# A nanobody against signal peptidase I

The target is signal peptidase I from Actinomycetes, possibly a single domain of it.

Target sequence: MSGNIYVGNAGKDAPLDSGWLLGHFKAADDPRHTDAVEVKWGIHPQGDERLEWVRGDERTALLVLVSGRFRMEFPERSVLLEKQGDYVVWGPGVDHSWFAEEESVLVTVRWPSVSGYAVARE

Starting nanobody, numbered sequentially along the chain: QVQLVESGGGLVQAGGSLRLSCAASGYVSIILRIGWYRQAPGKERELVAGIITERDTPYYADSVKGRFTISRDNAKNTVYLQMNSLKPEDTAVYYCAAKDKIDASIIYWGQGTQVTVSS

Structure prediction before any mutation:
């Protein structure tokens, strides 16, 4: 079962699983299950934002603009992604947020993908 | 560094109109974007409309598109929200908010103004 080829479309698949295409949160027998990395296809309407910052995240992340105009926000700087393929990488512990200046589509890759990172916030 | 004061809230019948104002003072040149959020009892605060100041670009939540218009008077450092065709579901406390361009973790909030739409 593991090692089977999965063929899909991110626009169709991602809405079914809150944006997620790959990671530890897939069923154990799903070809898309892995602890190595998690991948999200993010669809953001214009004006979409994260009001509450991500703090203390110990993962490394890559965020790539597929389409739109998307601003990554960091305490010391702001990074505007405005051309297809524009990307940003940040390491462990870098606090961040974001804002979609236009309707935007992004690929986010974070590692590692381990169950401890998915602990529900209370 | 930035202070925001809302005005113009009140009680209005469904189908009516209201205009909210948000006067900004202090270091207004540090505002990256400014706009309106609302919060109804028992619900999370949600975007209504905003303006990206560098481009003077308005943006709107889907629920208010075509009914609400945001505008800015730079001479008065004031942002306006014209709310037309009001519905009972628009009832909420409306907050003006501004995002700091120098320290993006900082959001300046107004105290809020109540809008009540009666059926």
């Amino acid at each position: 079962m593991s090692g089977n080829i999965y063929v899909g479309n991110a626009g169709k698949d991602a809405p079914l699983d809150s944006g997620w295409l790959l990671g530890h949160f897939k069923a154990a027998d799903d070809p898309r299950h892995t602890d190595a990395v998690e991948v999200k296809w993010g669809i953001h309407p214009q004006g979409d934002e994260r009001l509450e910052w991500v703090r203390g995240d110990e993962r490394t992340a890559l965020l790539v603009l597929v389409s739109g105009r998307f601003r990554m926000e960091f305490p010391e700087r702001s990074v505007l992604l405005e051309k297809q393929g524009d990307y940003v990488v940040w390491g462990p512990g870098v606090d961040h947020s974001w804002f979609a200046e236009e309707e935007s589509v992004l690929v986010t890759v974070r590692w590692p993908s381990v169950s401890g990172y998915a602990v529900a916030r209370e | 560094q930035v202070q925001l004061v809302e005005s113009g809230g009140g009680l209005v019948q469904a189908g009516g109109s209201l205009r909210l104002s948000c006067a900004a003072s202090g270091y207004v040149s540090i505002i990256l974007r400014i706009g309106w959020y609302r919060q109804a009892p028992g619900k999370e605060r949600e975007l209504v409309a905003g303006i990206i100041t560098e481009r003077d670009t308005p943006y709107y939540a889907d629920s208010v598109k075509g009914r609400f218009t945001i505008s800015r008077d730079n001479a008065k450092n004031t942002v306006y929200l014209q709310m037309n065709s009001l519905k009972p579901e628009d009832t909420a406390v409306y907050y003006c908010a501004a995002k700091d361009k120098i320290d993006a973790s900082i959001i300046y909030w107004g105290q809020g103004t109540q809008v009540t739409v009666s059926s």

All structures and binding effects described here are predicted by computation, and none has been measured.

## CDR1 and CDR2

The first mutant combines Leu32Pro in CDR1 with Tyr59Ser in CDR2. The nanobody's Leu32 rests against target Arg71, and its Tyr59 against target Gln46, Gly47 and Phe99. Predicted affinity falls sharply, and no reliable pose emerges. Proline may distort the loop, and serine offers little of tyrosine's packing surface, but their effects cannot be separated.

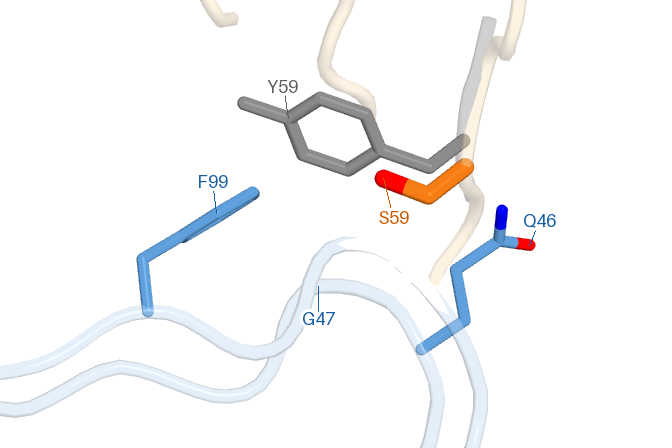
Tyr59Ser overlaid on the earlier pose, with the old side chain gray, the new one orange, and target Gln46, Gly47 and Phe99 blue. Throughout, dashed lines are the polar contacts of just the one model drawn; a bond that most other predictions lack is treated as absent in the text.

Arg33Ser replaces a CDR1 arginine that forms salt bridges with target Glu49 and Glu73 and lies against target Phe99. The predicted effect is strongly negative, leaving the binding mode uncertain. A short, neutral serine presumably cannot reach the carboxylates or balance their charge.

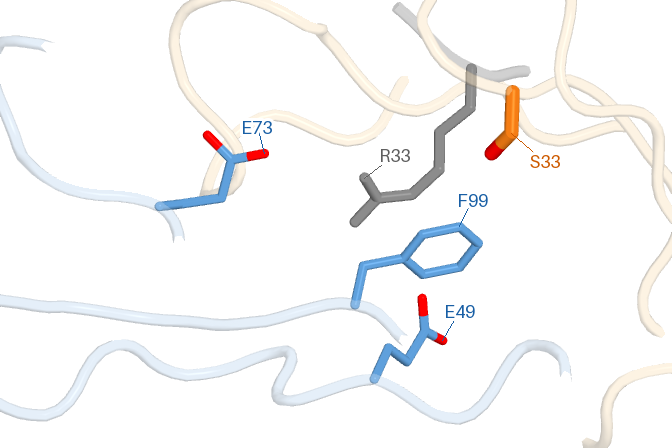
Arg33Ser with target Glu49, Glu73 and Phe99.

Arg33Leu puts a hydrophobic side chain at the same site. This mutant also ranks far worse and has no dependable pose. Leucine could in principle pack against the target's Phe99, so the result suggests that nonpolar contact cannot stand in for arginine's charge and reach.

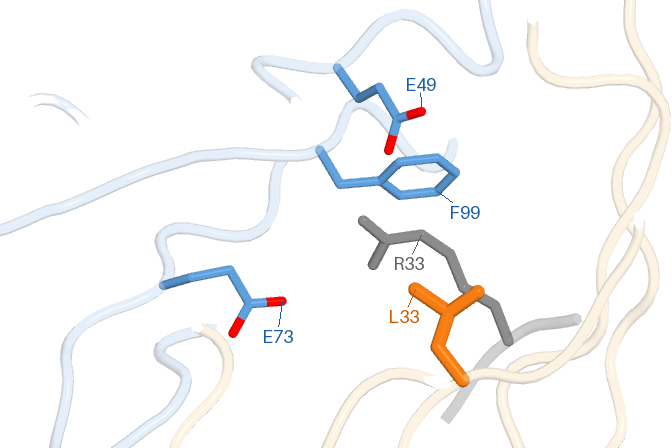
Arg33Leu with target Glu49, Glu73 and Phe99.

## CDR3 and its neighbors

Ile107Met changes a CDR3 residue that only grazes target Leu51. Predicted affinity rises, and this mutant becomes the working design. Methionine brushes both Glu49 and Leu51 of the target. Its longer, flexible chain may fit the rim better, though such faint contacts do little to explain the gain.

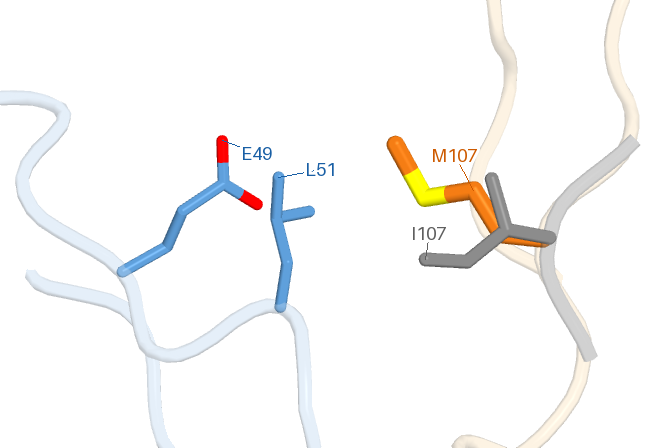
Ile107Met with target Glu49 and Leu51.

Lys99Tyr exchanges the CDR3 lysine, which pairs with target Glu73, for an aromatic residue. The substitution is expected to reduce affinity greatly, and the complex cannot be modelled with confidence. The likely cause is the loss of a positive charge beside the acidic patch, perhaps compounded by the ring's bulk.

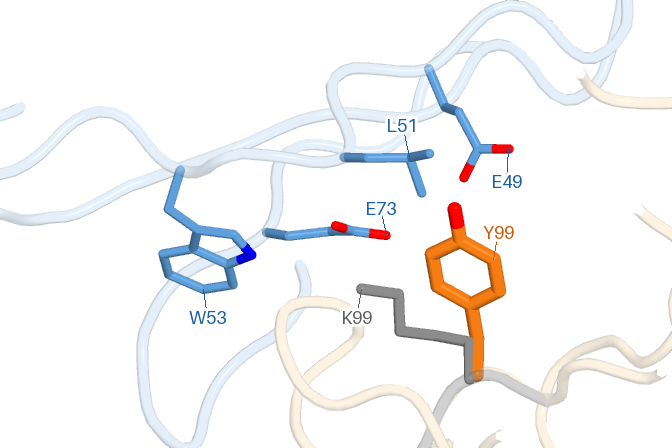
Lys99Tyr overlaid on the earlier pose, with target Glu49, Leu51, Trp53 and Glu73.

Leu32Tyr and Ala104Leu enlarge residues in CDR1 and CDR3. Leu32 contacts target Arg71, while Ala104 contacts target Trp53 and Glu73. The pair ranks better and joins Met107 in the working design. Tyr32 hydrogen-bonds to target Arg71 and Glu101 and packs against Arg71 and Phe99, and Leu104 lies against target Glu73 and Ser78. These contacts apparently outweigh the loss of the salt bridge from nanobody Arg33 to Glu73, although neither substitution can be credited alone.

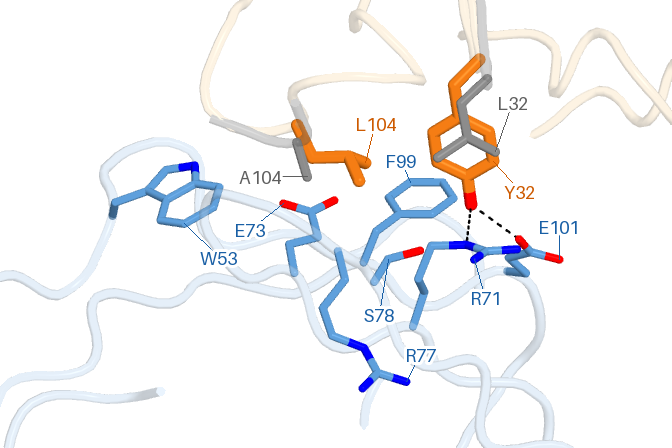
Ala104Leu and Leu32Tyr with target Trp53, Arg71, Glu73, Arg77, Ser78, Phe99 and Glu101.

## The surfaces around target Phe99 and Trp53

Ile52Val and Met107Ala shorten two side chains. Ile52, in CDR2, covers target Phe99 and Glu101, whereas Met107 is peripheral. The predicted effect is negative. Val52 keeps only the Phe99 contact, Ala107 has no stable partner, and nanobody Tyr32 loses its contacts with Phe99 and Glu101. Arg33 regains target Glu73 and new hydrogen bonds form elsewhere, but these seem not to make up for the thinner packing.

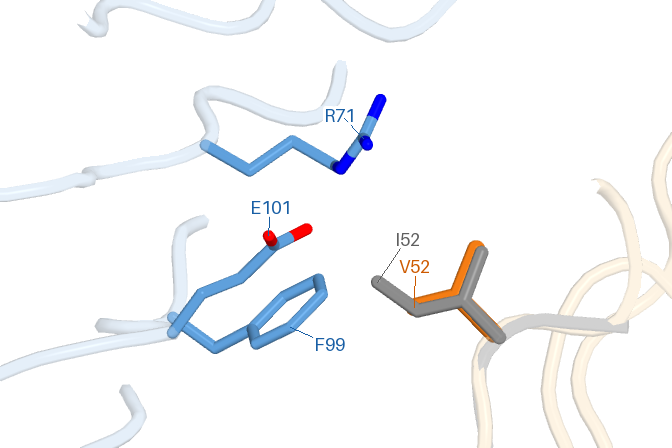
Ile52Val with target Arg71, Phe99 and Glu101, the earlier nanobody overlaid on the new pose.

The next mutant carries Tyr32Thr, Ile52Thr, Asp103Gly and Leu104His. Tyr32 and Ile52 both meet target Phe99 and Glu101, Asp103 skims target Pro75, and Leu104 touches target Glu73 and Ser78. Predicted affinity falls, and the pose shifts. His104 settles against the target's Trp53, Arg55 and Pro75 and hydrogen-bonds to its Asp95, with Gly103 making only light contact. Neither threonine holds the target, and nanobody Arg55 loses its salt bridge to target Glu101. The gains in CDR3 probably fail to offset these losses.

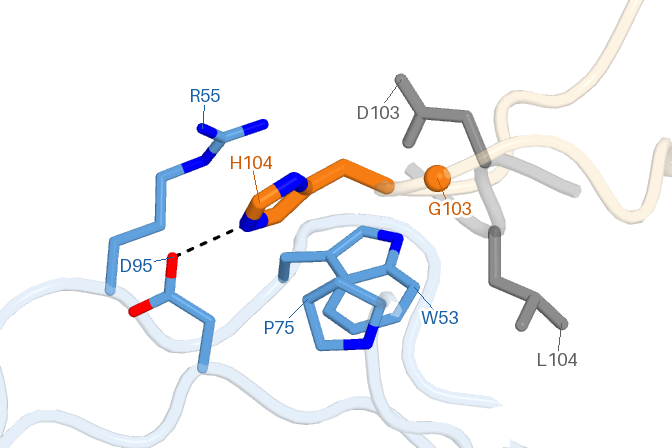
Leu104His and Asp103Gly with target Trp53, Arg55, Pro75 and Asp95, the earlier nanobody overlaid on the new pose.

Lys99Tyr returns alongside Ser105Tyr, replacing the lysine that pairs with target Glu73 and a CDR3 serine that touches target Trp53. The mutant ranks far worse, without a credible pose. Since Lys99Tyr does comparable damage alone, this says little about tyrosine at 105.

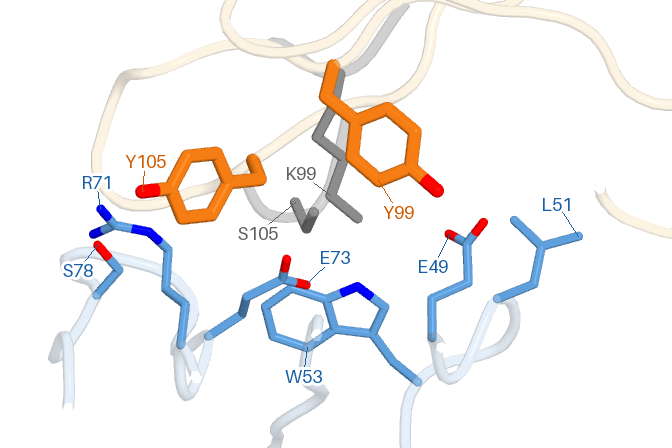
Ser105Tyr and Lys99Tyr overlaid on the earlier pose, with target Glu49, Leu51, Trp53, Arg71, Glu73 and Ser78.

Tyr32Lys, Arg33Asp, Arg55Tyr and Ser105Asp redistribute charge across all three loops. On the nanobody, Tyr32 bonds to target Arg71 and Glu101, Arg33 pairs with Glu49, and Ser105 touches Trp53. Its Arg55, in CDR2, pairs with target Glu101 and Glu102 while lying near the like-charged Arg69. Predicted affinity falls steeply, and no pose is well supported. Repulsion is plausible, since Asp33 would face target glutamates and Lys32 a target arginine.

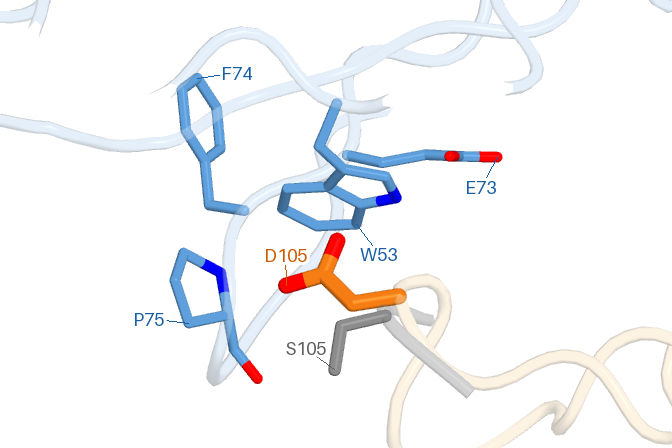
Ser105Asp overlaid on the earlier pose, with target Trp53, Glu73, Phe74 and Pro75.

Tyr59Met alone replaces the ring lying over target Gln46, Gly47 and Phe99. It is expected to reduce affinity. Methionine keeps Gln46 and Phe99 and reaches Glu101, but gives up Gly47. The nanobody's Tyr32 and Ile52 both leave Phe99, although its Leu47 moves in and Arg33 recovers Glu73. A flat ring may organize this cluster better than a flexible chain does.

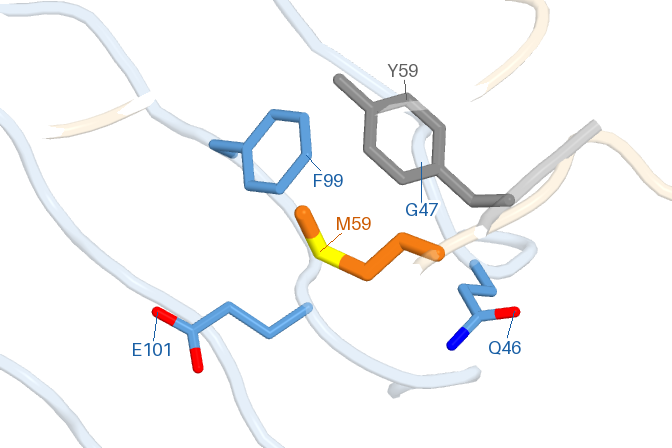
Tyr59Met with target Gln46, Gly47, Phe99 and Glu101.

Ile30Ser, Tyr32Ala, Thr57Val and Ser105Tyr come next. Ile30 in CDR1 has no lasting contact, Tyr32 engages target Arg71, Phe99 and Glu101, Thr57 in CDR2 grazes Gln46, and Ser105 touches Trp53. The predicted effect is positive, and all four enter the working design.

Tyr105 packs against the target's Trp53, Arg55, Pro75 and Asp95 and hydrogen-bonds to Asp95, much as His104 did. Nanobody Leu104 gains contact with target Arg77 and a backbone hydrogen bond to Pro75. Arg33 again pairs with Glu73, while nanobody Arg55 loses Glu102. Ser30, Ala32 and Val57 make no steady contact, so Tyr105 is the likeliest source of the gain, although no mutant isolates it.

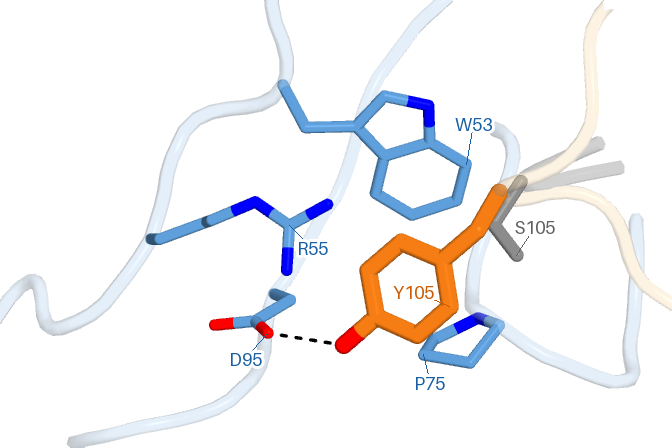
Ser105Tyr with target Trp53, Arg55, Pro75 and Asp95.

## The acidic patches and flanking rings

Arg33Lys and Arg55Ser alter the nanobody arginines that pair with target Glu49 and Glu73, and with Glu101, respectively. Predicted affinity falls markedly. Lys33 retains Glu49 and Phe99 but misses Glu73, Ser55 makes no stable contact, and Leu104 loses its backbone bond to target Pro75. Lysine's compact charged tip may span the glutamates less well than arginine's broad guanidinium group, but the loss at 55 could matter too.

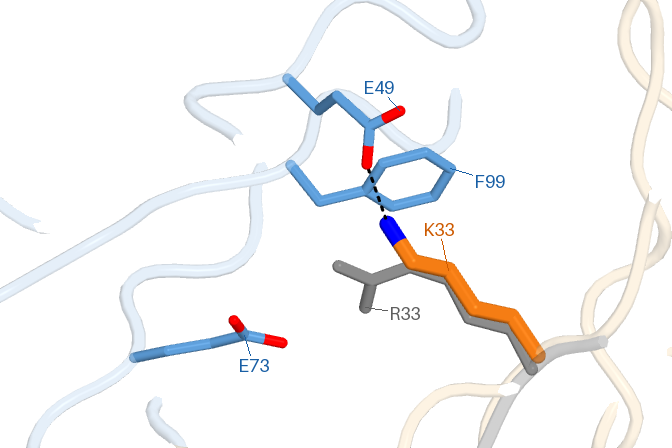
Arg33Lys with target Glu49, Glu73 and Phe99.

Arg33Ile and Tyr59His change the nanobody residues that share target Phe99, the first also reaching Glu49 and Glu73 and the second Gln46 and Gly47. This mutant ranks far worse, and its placement is unresolved. Isoleucine presumably shares leucine's shortcomings at 33, which obscures any effect of histidine.

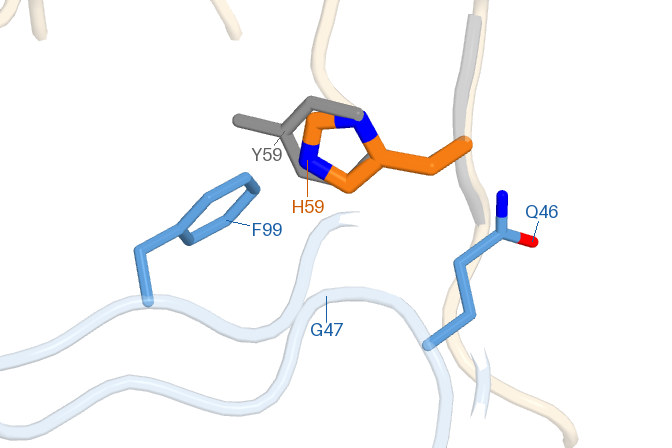
Tyr59His overlaid on the earlier pose, with target Gln46, Gly47 and Phe99.

Arg33Trp and Tyr59Gln revisit the same contacts, adding a ring at one position and removing it from the other. The predicted effect is heavily negative, with no trustworthy pose. Tryptophan's bulk probably cannot replace the salt bridges, and glutamine may also weaken packing.

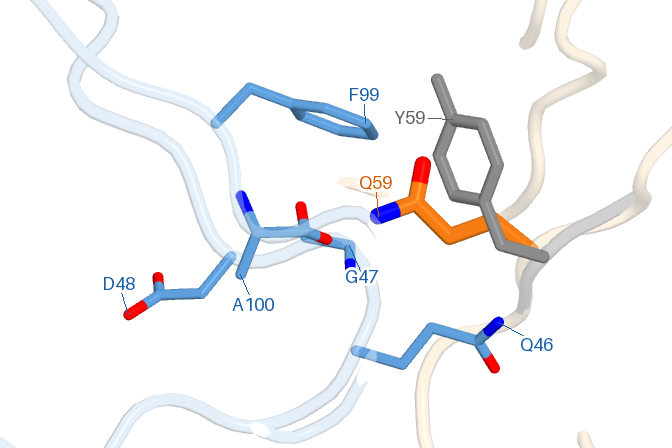
Tyr59Gln overlaid on the earlier pose, with target Gln46, Gly47, Asp48, Phe99 and Ala100.

Arg33His and Tyr59Thr are combined with Leu104Ile and Tyr105Phe. Beyond the contacts at 33 and 59, this involves Leu104, lodged among target Trp53, Phe74, Arg77 and Ser78, and Tyr105, bonded to target Asp95. The set is expected to reduce affinity severely and yields no convincing pose. Histidine is shorter than arginine and mostly neutral, which may be explanation enough. Phenylalanine also lacks the hydroxyl that could bond to Asp95.

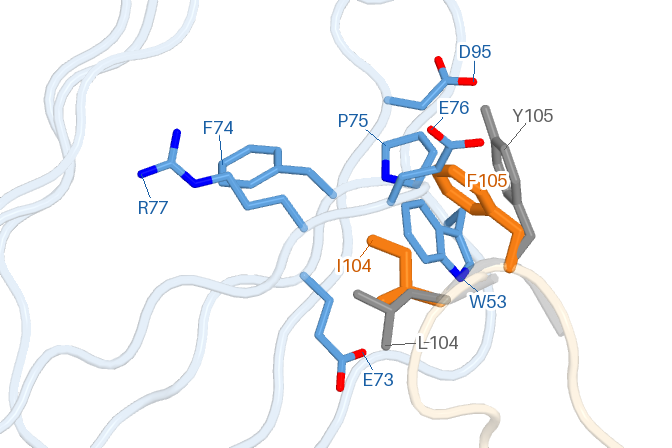
Leu104Ile and Tyr105Phe overlaid on the earlier pose, with target Trp53, Glu73, Phe74, Pro75, Glu76, Arg77 and Asp95.

Arg33Lys, Ile52Leu, Arg55Asn and Tyr105Phe are individually fairly conservative. They affect both arginines' salt bridges, Ile52's packing on target Phe99 and Glu101, and Tyr105's bond to target Asp95. Predicted affinity falls a long way, and the pose is indeterminate. Several polar contacts are probably weakened at once, so no single substitution can be blamed.

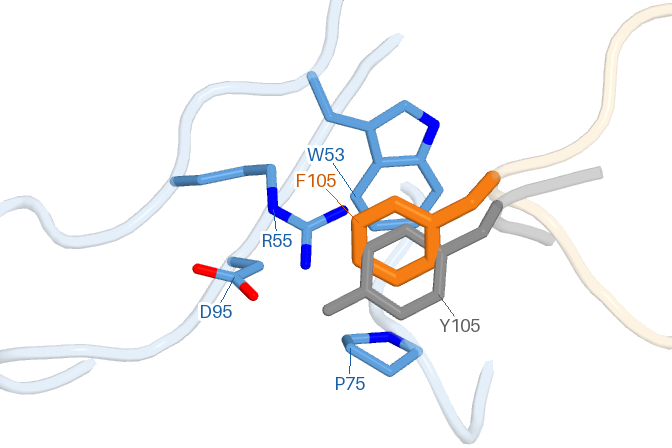
Tyr105Phe with target Trp53, Arg55, Pro75 and Asp95.

## The interface as a whole

The best design carries Ile30Ser, Leu32Ala, Thr57Val, Ala104Leu, Ser105Tyr and Ile107Met. It ranks far better than the starting nanobody, and its predicted interface is moderately confident.

Final sequence: QVQLVESGGGLVQAGGSLRLSCAASGYVSSIARIGWYRQAPGKERELVAGIITERDVPYYADSVKGRFTISRDNAKNTVYLQMNSLKPEDTAVYYCAAKDKIDLYIMYWGQGTQVTVSS

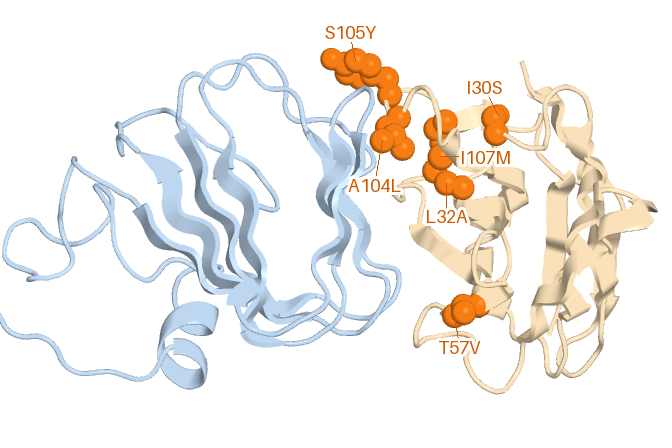
The final complex, with the target pale blue, the nanobody pale orange, and side chains that differ from the start as orange spheres.

The predictions favor a binder that meets the target's Glu49 and Glu73 with long, positive side chains: arginine at 33 and lysine at 99. Nanobody Arg55, paired with target Glu101, also seems worth keeping, though it is never varied alone. Framework Tyr37 and Leu47, both untested, contact the target's loop from Gly47 to Leu51.

Around target Phe99, the predictions favor a ring at nanobody position 59 and, less certainly, isoleucine at 52. In CDR3 they favor leucine at 104 and tyrosine at 105, whose ring packs by target Trp53 and whose hydroxyl can reach Asp95. Methionine at 107 helps at the rim, while position 32 need not touch the target at all. The changes to avoid are those that neutralize or reverse the charges facing the glutamates, or thin the packing around Phe99.